Side-chain swaps in a nanobody modelled against a VapC family toxin

The starting design is a nanobody that sits on a largely helical face of its target, a VapC family toxin of a type II toxin-antitoxin system from Alteromonadales. All structures and effects described here are computed, and none has been confirmed by experiment.

Target sequence: MADIINLTNYHPEHSDRILVDTNVWFWFTYASANEIHTDDKPSRYQIEKYPEFIGKVLDVGANLYHSPLNLAELAHLVERTEYKIYSSEHDVSRKAFRNIGECRERVVREVNKAWKSINDVSECIAHDLSPKSTELGLKLFSESTLDIYDSLYVTIAKEYKTNLILTDDTDFQSVDELSVLTARNH

Starting nanobody: DVQLVESGGGLVQAGGSLRLSCAASGFFDDIALAYWGRQAPGKGREWVSGILLQLAFKAYASSVKGRFTISRDNAKNTLYLQMNNLKPEDTALYYCVKLVKKKKDGGEPTKTEKYWGQGTQVTVSS

Co-folded model of the target and the binder:
Amino acid sequence: MADIINLTNYHPEHSDRILVDTNVWFWFTYASANEIHTDDKPSRYQIEKYPEFIGKVLDVGANLYHSPLNLAELAHLVERTEYKIYSSEHDVSRKAFRNIGECRERVVREVNKAWKSINDVSECIAHDLSPKSTELGLKLFSESTLDIYDSLYVTIAKEYKTNLILTDDTDFQSVDELSVLTARNH
Amino acid sequence: DVQLVESGGGLVQAGGSLRLSCAASGFFDDIALAYWGRQAPGKGREWVSGILLQLAFKAYASSVKGRFTISRDNAKNTLYLQMNNLKPEDTALYYCVKLVKKKKDGGEPTKTEKYWGQGTQVTVSS
């Protein structure tokens, strides 16, 4: 089980190395800049507490990290959210949505803006997936409740020796030898 | 070369308002993030409000949300903080910060650099 730390009780230190979950990046970037009138609308605390904490981290000069794996998940979240918004007023399949030129251009634009913002405030984990790290990721997947993307992400991050994971996802709490920073009270 | 200059501080009665300004030549050039911090006497620094310039995104500390508004004017190279319904607890030296990502050719990761000004004093009397 992970050590759980509530954001309101944590003061970032300059030496902190904080890995940020894709959902937190999504709230910090896309979801904070766009109106979401669907069931994907983030909770008030999600778009308030995580950006506030990221601001504190940057103020003390601590390091925020992302991974190329974040891009794959981020793009999926943006497309799904845009699809739900569009399909609330149009009868269209997910596949057909990807072929609507104006919608596609918007999804691409929003993903690029979000990804640039992530790169502006954080460093990339420069670590390749190897047969060995993939095997460790699969082991973590079997021992936790993480999905396979997050299992690979955490495996790479542990090899890069980050101090803390910033996430609202309780599945990260199932990971041994991990410190979890969360705004979730319950 | 970047010198941030804050202004607009002063003495104000509780419940009053002030607008802080932070200006520099080329303030928003190559900028990733701009924010306001504050420091009360004998206390640590407190992050107040920030703006993520690619998305016009604005964030606020819980203690000021609903009372303070961050904004910018690109033409004037100025960041603003509108402070309403001021409380004695808001008394502090207010400073602005500019974060810049330095891009490198040849594949080296970008580096984040911080620039900040001297600050402007806000004093809220009860």
């Amino acid at each position: 089980m992970a050590d759980i730390i509530n954001l309101t009780n944590y003061h970032p230190e300059h030496s902190d190395r904080i890995l940020v979950d894709t959902n937190v990046w999504f709230w910090f970037t896309y979801a904070s800049a766009n109106e979401i009138h669907t069931d994907d609308k983030p909770s008030r605390y999600q778009i308030e507490k995580y950006p506030e904490f990221i601001g504190k981290v940057l103020d003390v000069g601590a390091n925020l990290y992302h991974s190329p794996l974040n891009l794959a998940e981020l793009a999926h979240l943006v497309e799904r959210t845009e699809y739900k918004i569009y399909s609330s007023e149009h009868d269209v399949s997910r596949k057909a949505f990807r072929n609507i030129g104006e919608c596609r251009e918007r999804v691409v634009r929003e993903v690029n803006k979000a990804w640039k913002s992530i790169n502006d405030v954080s460093e990339c984990i420069a670590h390749d997936l190897s047969p060995k790290s993939t095997e460790l990721g699969l082991k973590l997947f079997s021992e936790s409740t993480l999905d396979i993307y997050d299992s690979l992400y955490v495996t790479i991050a542990k090899e890069y020796k980050t101090n803390l994971i910033l996430t609202d996802d309780t599945d990260f709490q199932s990971v041994d030898e991990l410190s979890v920073l969360t705004a979730r009270n319950h | 070369d970047v010198q941030l200059v804050e202004s607009g501080g002063g003495l104000v009665q509780a419940g009053g308002s002030l607008r802080l300004s932070c200006a520099a030549s080329g303030f928003f050039d190559d900028i990733a993030l701009a924010y306001w911090g504050r420091q009360a006497p004998g206390k640590g620094r407190e992050w107040v409000s920030g703006i993520l310039l690619q998305l016009a995104f604005k964030a606020y500390a819980s203690s000021v949300k609903g009372r303070f508004t961050i904004s910018r004017d690109n033409a004037k190279n100025t960041l603003y903080l509108q402070m309403n319904n001021l409380k004695p607890e808001d008394t502090a030296l207010y400073y602005c910060v500019k974060l810049v990502k330095k891009k490198k050719d040849g594949g080296e990761p970008t580096k984040t650099e911080k620039y900040w000004g001297q600050g402007t004093q806000v004093t809220v009397s009860s």

Numbering runs sequentially along each chain and follows no antibody scheme. Binder Y35, R45 and K114 converge on target D59. Framework W47 lies across target E52, G55 and K56, while binder S62 hydrogen-bonds to E52 and binder K65 pairs with target E48. In CDR2, L52, L55 and F57 cover a patch that includes target F28, T29, S32 and A33, and Q54 meets target K116. Binder A32 and K101 rest against target D120, and binder L99 against target L58. Each mutant is made from, and compared with, the best design so far, called the template.

The first mutant combines A to T at position 32 with L to V at position 52, and in the prediction this seems to hurt binding. In the template, A32 touches target D120 and L52 touches target F28. The mutant cannot be placed reliably on the target. Valine may be too short to reach F28, but the two swaps cannot be judged separately.

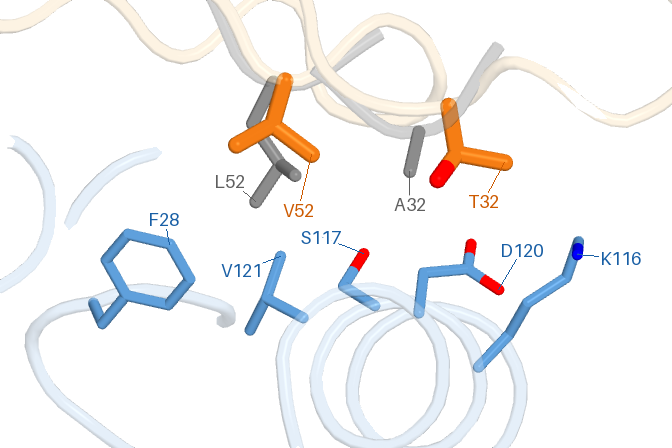
The A to T swap at 32 and L to V swap at 52 are shown near target F28 and D120, with old side chains gray, new ones orange and target residues blue. The close-ups each come from a single predicted structure, whose polar contacts are dashed; the text counts only contacts that most of the models share.

The predicted outcome of Y to V at position 35 is a large loss of binding. This CDR1 tyrosine lies against target D59 and hydrogen-bonds to it. Valine has neither the reach nor the hydroxyl to do the same, which may be why no dependable complex emerges.

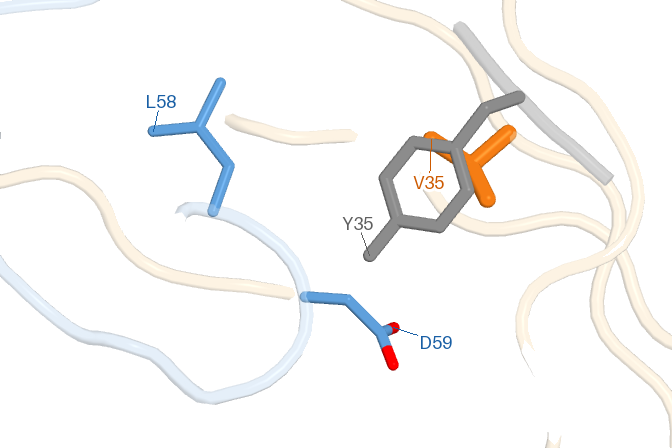
The Y to V swap at 35 is shown with target L58 and D59.

The binder with P to H at position 109 is expected to bind about as avidly as the template. This CDR3 proline only grazes target E123, and histidine finds no lasting partner, so the position appears peripheral. Binder F57 loses touch with target F28 at no evident cost. The template is unchanged.

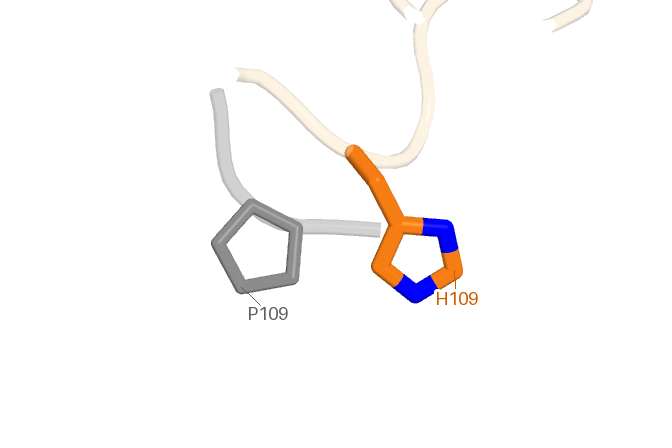
The P to H swap at 109 is shown with the old binder laid onto the new pose and no target residue near enough to draw.

Pairing L to P at position 55 with L to H at position 99 has an unfavorable predicted effect on binding. L55 had rested on target T29, A33 and K113, and L99 on target L58. The mutant's placement is uncertain. Proline could distort CDR2, and histidine may be too polar beside L58, but neither is tested alone here.

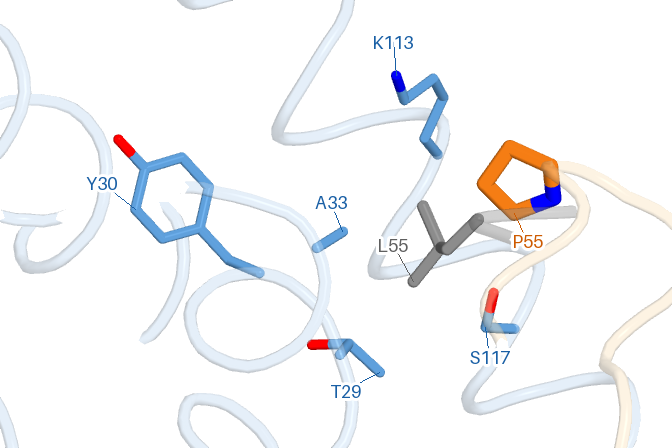
The L to P swap at 55 is shown with target T29, A33 and K113.

Applied to this binder, L to T at position 55 is predicted to be beneficial for binding. Threonine keeps the contact with target A33 but gives up T29 and K113, and binder F57 leaves target F28. These losses do not explain the gain, though a smaller, more polar side chain may suit this spot. The mutant becomes the template.

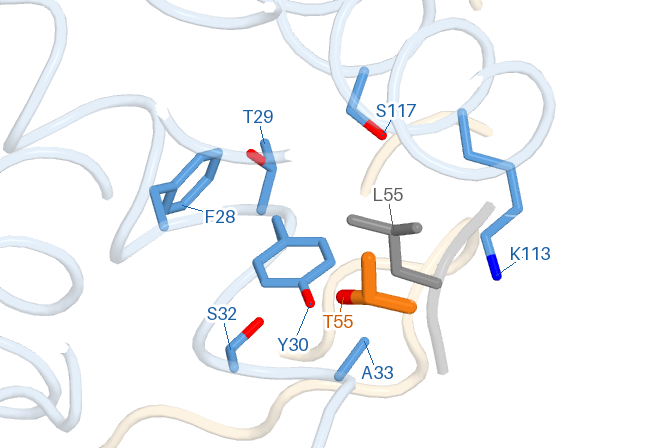
The L to T swap at 55 is shown with target T29, A33 and K113.

Changing I to E at position 31 together with K to R at position 101 seems to help predicted binding. Position 31 has no stable target contact before or after. K101 merely rests on target D120 in the template, whereas arginine forms a salt bridge with it, despite approaching the like charge of target K116. Binder T112 also settles on D120 and hydrogen-bonds to its backbone, while L99 leaves target L58. The firmer hold on D120 is a plausible cause, although neither swap is isolated. Both are carried forward.

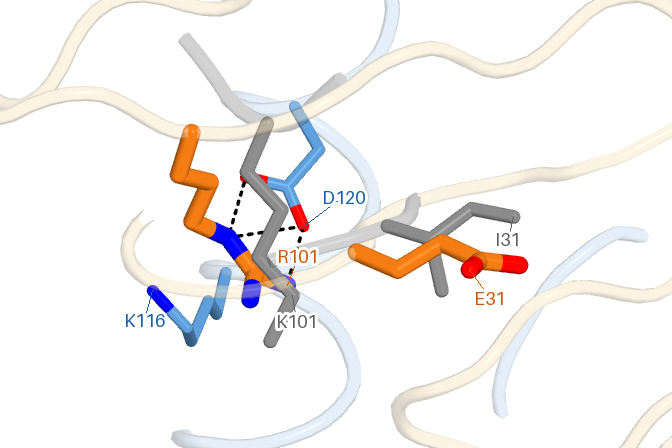
The I to E swap at 31 and K to R swap at 101 are shown with target K116 and D120.

The computed outcome of L to F at position 33 with V to R at position 97 is a large loss of binding. Both original residues barely reach the target. Phenylalanine now lies on target L58, and arginine makes a salt bridge and a backbone hydrogen bond with target D59. However, binder T112 no longer packs against target D120, and binder K114 loses a hydrogen bond it had been making to the L58 backbone. The added bulk may displace CDR3, so attractive new contacts need not mean a better overall fit.

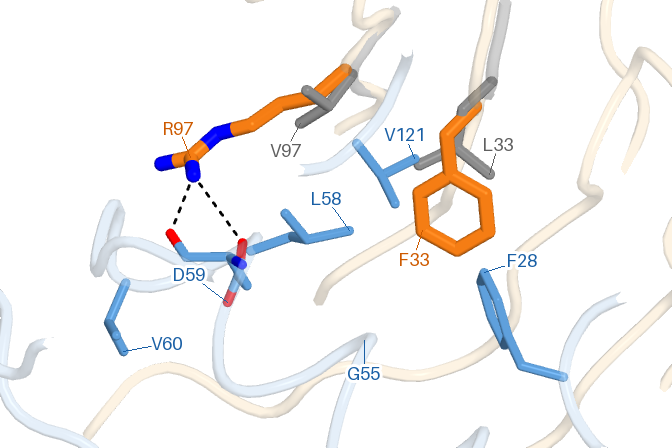
The L to F swap at 33 and V to R swap at 97 are shown with target L58, D59 and V121.

The binder with A to K at position 32 and L to V at position 99 is expected to bind less avidly than the template. Lysine adds a salt bridge to target D120 but sits near target K116, and valine loses the leucine's faint touch on D120. Other contacts shuffle, with binder W47 leaving target K56 and binder L52 leaving target S117. With R101 already close to K116, more positive charge may be unwelcome, though the shorter residue at 99 could also be responsible.

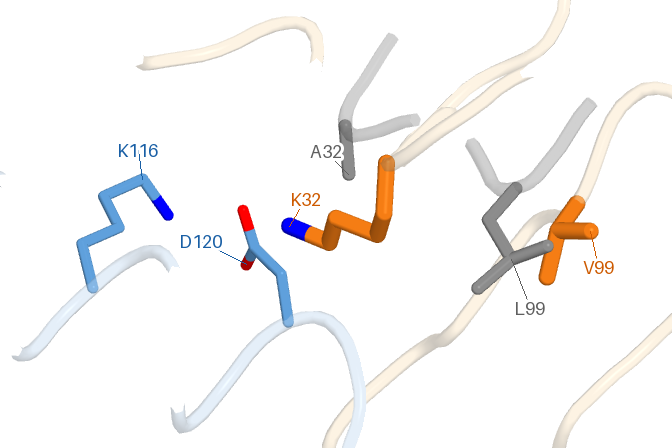
The A to K swap at 32 and L to V swap at 99 are shown with target K116 and D120.

Combining L to I at position 33 with T to A at position 112 is computed to be unfavorable for binding. Isoleucine makes fuller contact with target L58, but alanine only skims target D120, and the threonine's hydrogen bond to that backbone is gone. New hydrogen bonds from binder S62 and R101 do not compensate. The weakened D120 contact is a reasonable suspect, but the pairing leaves this open.

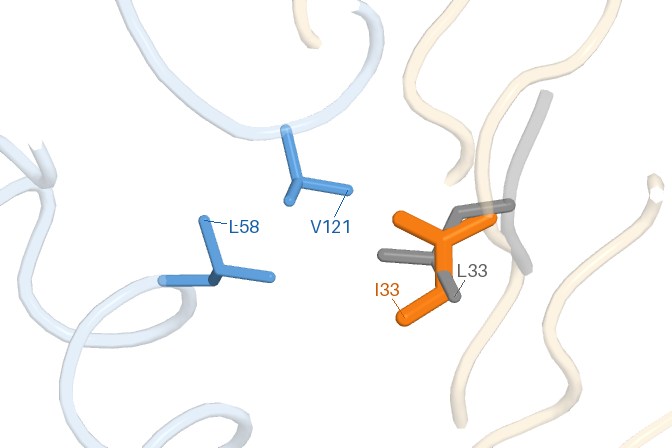
The L to I swap at 33 is shown with target L58 and V121.

Applied together, Y to L at position 35 and L to V at position 52 are predicted to be strongly detrimental to binding. No reliable pose remains. Leucine cannot reproduce the tyrosine's hydrogen bond to target D59, and valine shortens a side chain that lay on target F28 and S117. Replacing Y35 alone has already proved costly in the model, so this mutant says little about position 52.

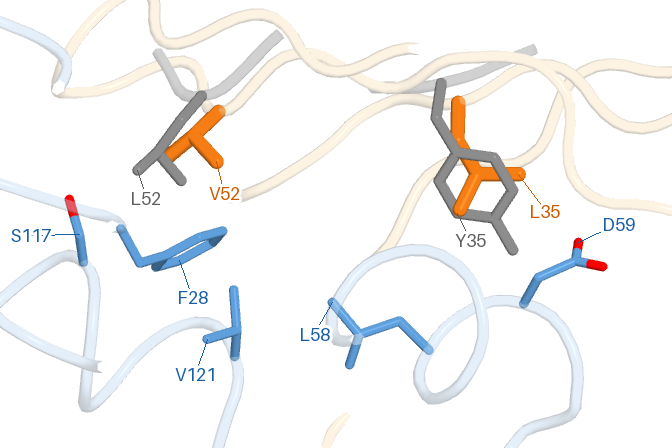
The Y to L swap at 35 and L to V swap at 52 are shown with target F28, D59 and S117.

The Y to R change at position 35 seems to hurt predicted binding severely. Arginine could in principle replace the tyrosine's hydrogen bond to target D59 with a salt bridge, yet the model finds no convincing arrangement of the complex. Length and complementary charge apparently cannot stand in for the rigid ring.

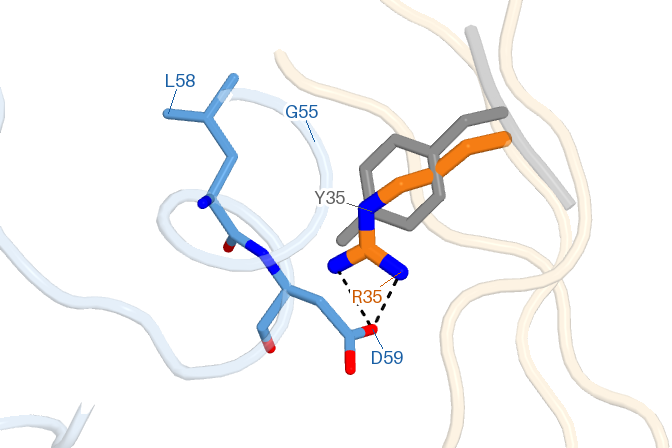
The Y to R swap at 35 is shown with target G55, L58 and D59.

The predicted outcome of V to T at position 97 is a loss of binding. Valine brushes target D59, while the similarly shaped threonine makes no consistent contact. Binder L99 regains target L58, but R101 loses its salt bridge to target D120 and T112 its hydrogen bond to the D120 backbone. A small nonpolar residue at 97 may help hold CDR3 in position, which would also fit the earlier arginine mutant.

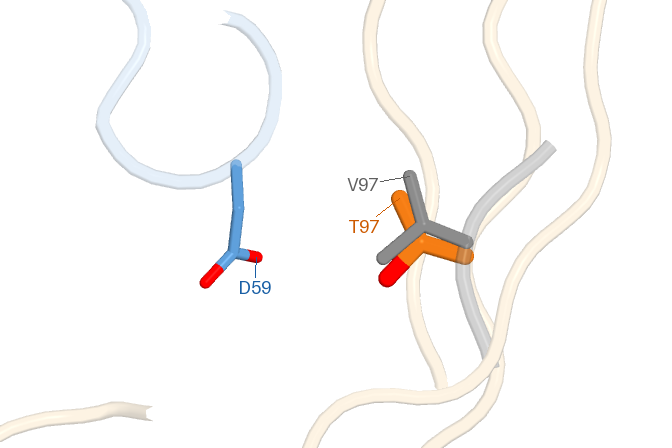
The V to T swap at 97 is shown with target D59.

The binder with Y to N at position 35 is expected to bind far less avidly than the template. Asparagine can donate hydrogen bonds, but here it only grazes target G55, L58 and D59. Binder R45 loses its salt bridge to D59, and the framework loosens at target E48 and E52. Taken together, the swaps at 35 suggest that the site needs both the ring's packing and a hydroxyl held at the proper distance.

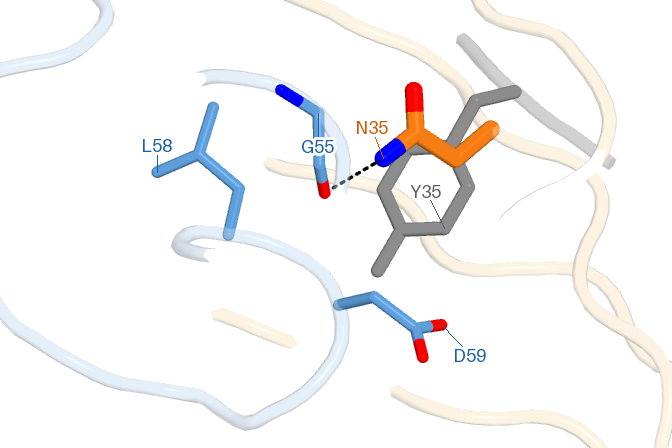
The Y to N swap at 35 is shown with target G55, L58 and D59.

For K to N at position 114, the computed effect on binding is favorable. In the template, the lysine hydrogen-bonds to the backbone of target L58, whereas asparagine has no persistent target contact. Binder R101 gains packing against target D120, so releasing the lysine may let CDR3 settle better, though the contacts offer only a partial explanation. This mutant becomes the template.

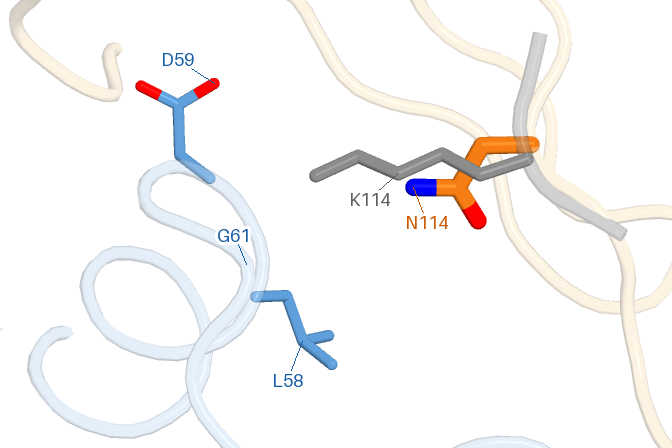
The K to N swap at 114 is shown with target L58, D59 and G61.

Applied to this binder, Q to N at position 54 with A to Y at position 59 is predicted to be highly detrimental to binding. Glutamine had rested on target K113. Asparagine hydrogen-bonds to the K113 backbone and to target S117, and tyrosine covers target F28 and P51, where alanine scarcely reached P51. Meanwhile binder F57 loses P51, W47 loses target D59 and R101 stops packing on target K116. The new ring may crowd its neighbors, but the blame cannot be assigned to one swap.

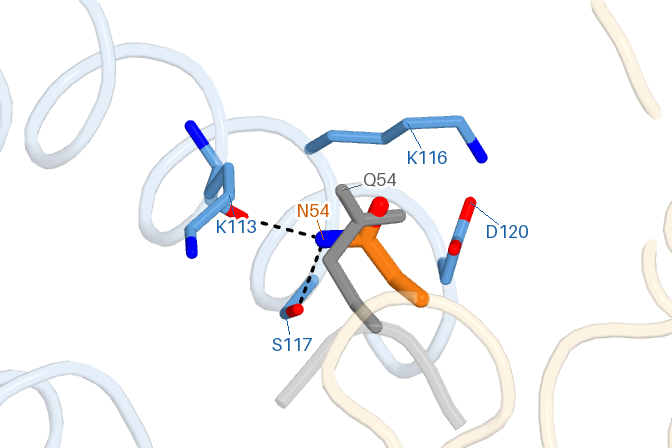
The Q to N swap at 54 is shown with target K113, K116 and S117.

Changing L to F at position 52 along with R to Y at position 101 seems to hurt greatly in the binding prediction. Phenylalanine keeps target F28 and S117 and adds V121, but binder Q54 and T55 lose target K113 and A33, respectively. Tyrosine touches target D120 and hydrogen-bonds to the N119 backbone, yet cannot make the arginine's salt bridge. Either the lost charge pair or a displaced CDR2 could account for the result.

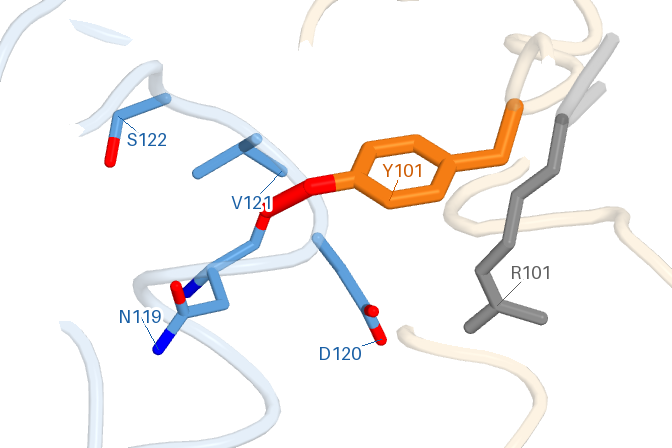
The R to Y swap at 101 is shown with target N119, D120 and S122, with the old binder laid onto the new pose.

The modelled outcome of L to Y at position 99 is a loss of binding. Leucine lightly touches target D120, and the larger tyrosine still only skims D120 and L58. Binder K111 gains a salt bridge to target E123 and L33 meets target V121, but R101 no longer packs against D120. The ring appears to rearrange CDR3 without finding a good seat itself.

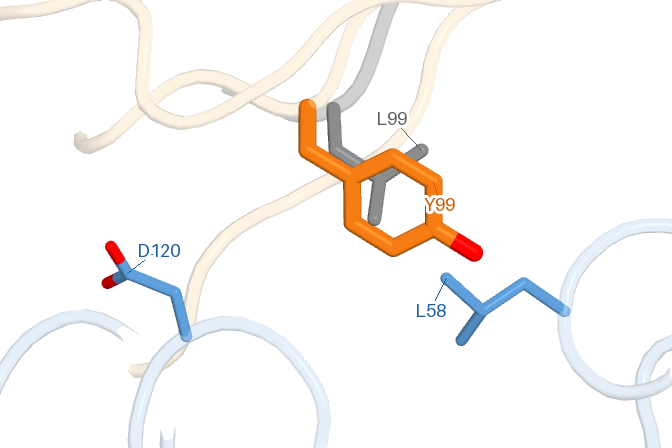
The L to Y swap at 99 is shown with target L58 and D120.

The binder with L to Y at position 33 and F to A at position 57 is expected to bind more avidly than the template. Tyrosine lies against target F28 and L58, where leucine barely reached L58 and V121. Phenylalanine had covered target S32 and P51, while alanine fits against T29, S32 and A33. Binder L52 and T55 gain target T29 and L99 regains L58, although a few contacts lapse, including T55 with target A33. Removing one ring may let CDR2 move closer while the other fills a hydrophobic gap, but their shares are unknown. Both swaps are kept.

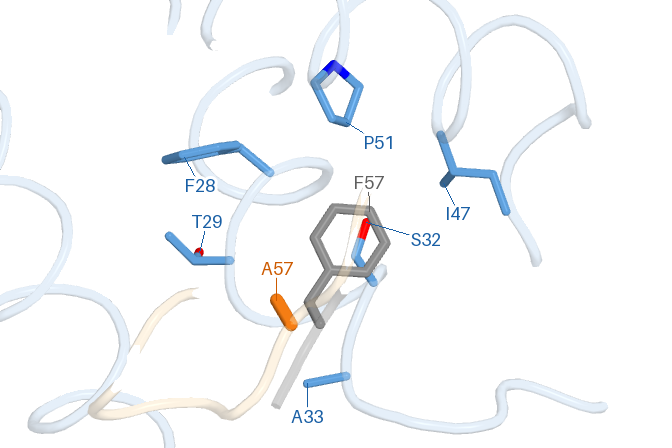
The F to A swap at 57 is shown with target T29, S32, A33 and P51.

This mutant is the best design overall, with a confidently modelled interface and far stronger predicted binding than the start. It carries E31, Y33, T55, A57, R101 and N114.

Final nanobody: DVQLVESGGGLVQAGGSLRLSCAASGFFDDEAYAYWGRQAPGKGREWVSGILLQTAAKAYASSVKGRFTISRDNAKNTLYLQMNNLKPEDTALYYCVKLVRKKKDGGEPTKTENYWGQGTQVTVSS

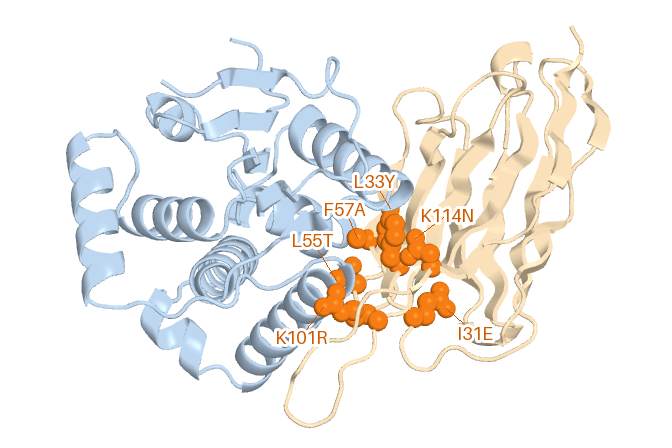
The whole final complex is shown with the target pale blue, the binder pale orange and the side chains that differ from the start as orange spheres.

The predictions favor, most clearly, a tyrosine at binder position 35 facing target D59, supported by framework R45 and, in the final model, Y95. Aliphatic, short polar and positively charged replacements at 35 all fare badly. Binder W47, S62 and K65 hold the target helix running from E48 to K56 and are left untested. Over target F28, T29, A33 and L58, the favored arrangement is tyrosine at binder 33 together with alanine at 57, threonine at 55 and the original leucine at 52. Near target D120, the predictions favor alanine at 32, threonine at 112 and arginine at 101, although R101 arrives with E31 and keeps no steady contact in the final model.

The predictions also favor keeping V97 and L99, and asparagine over lysine at 114. They caution against a polar residue at 97, a ring at 99 and, less certainly, extra bulk at 59 or further positive charge near target K116. New salt bridges and hydrogen bonds are a poor guide on this surface when they come at the expense of the existing fit around target D59 and D120.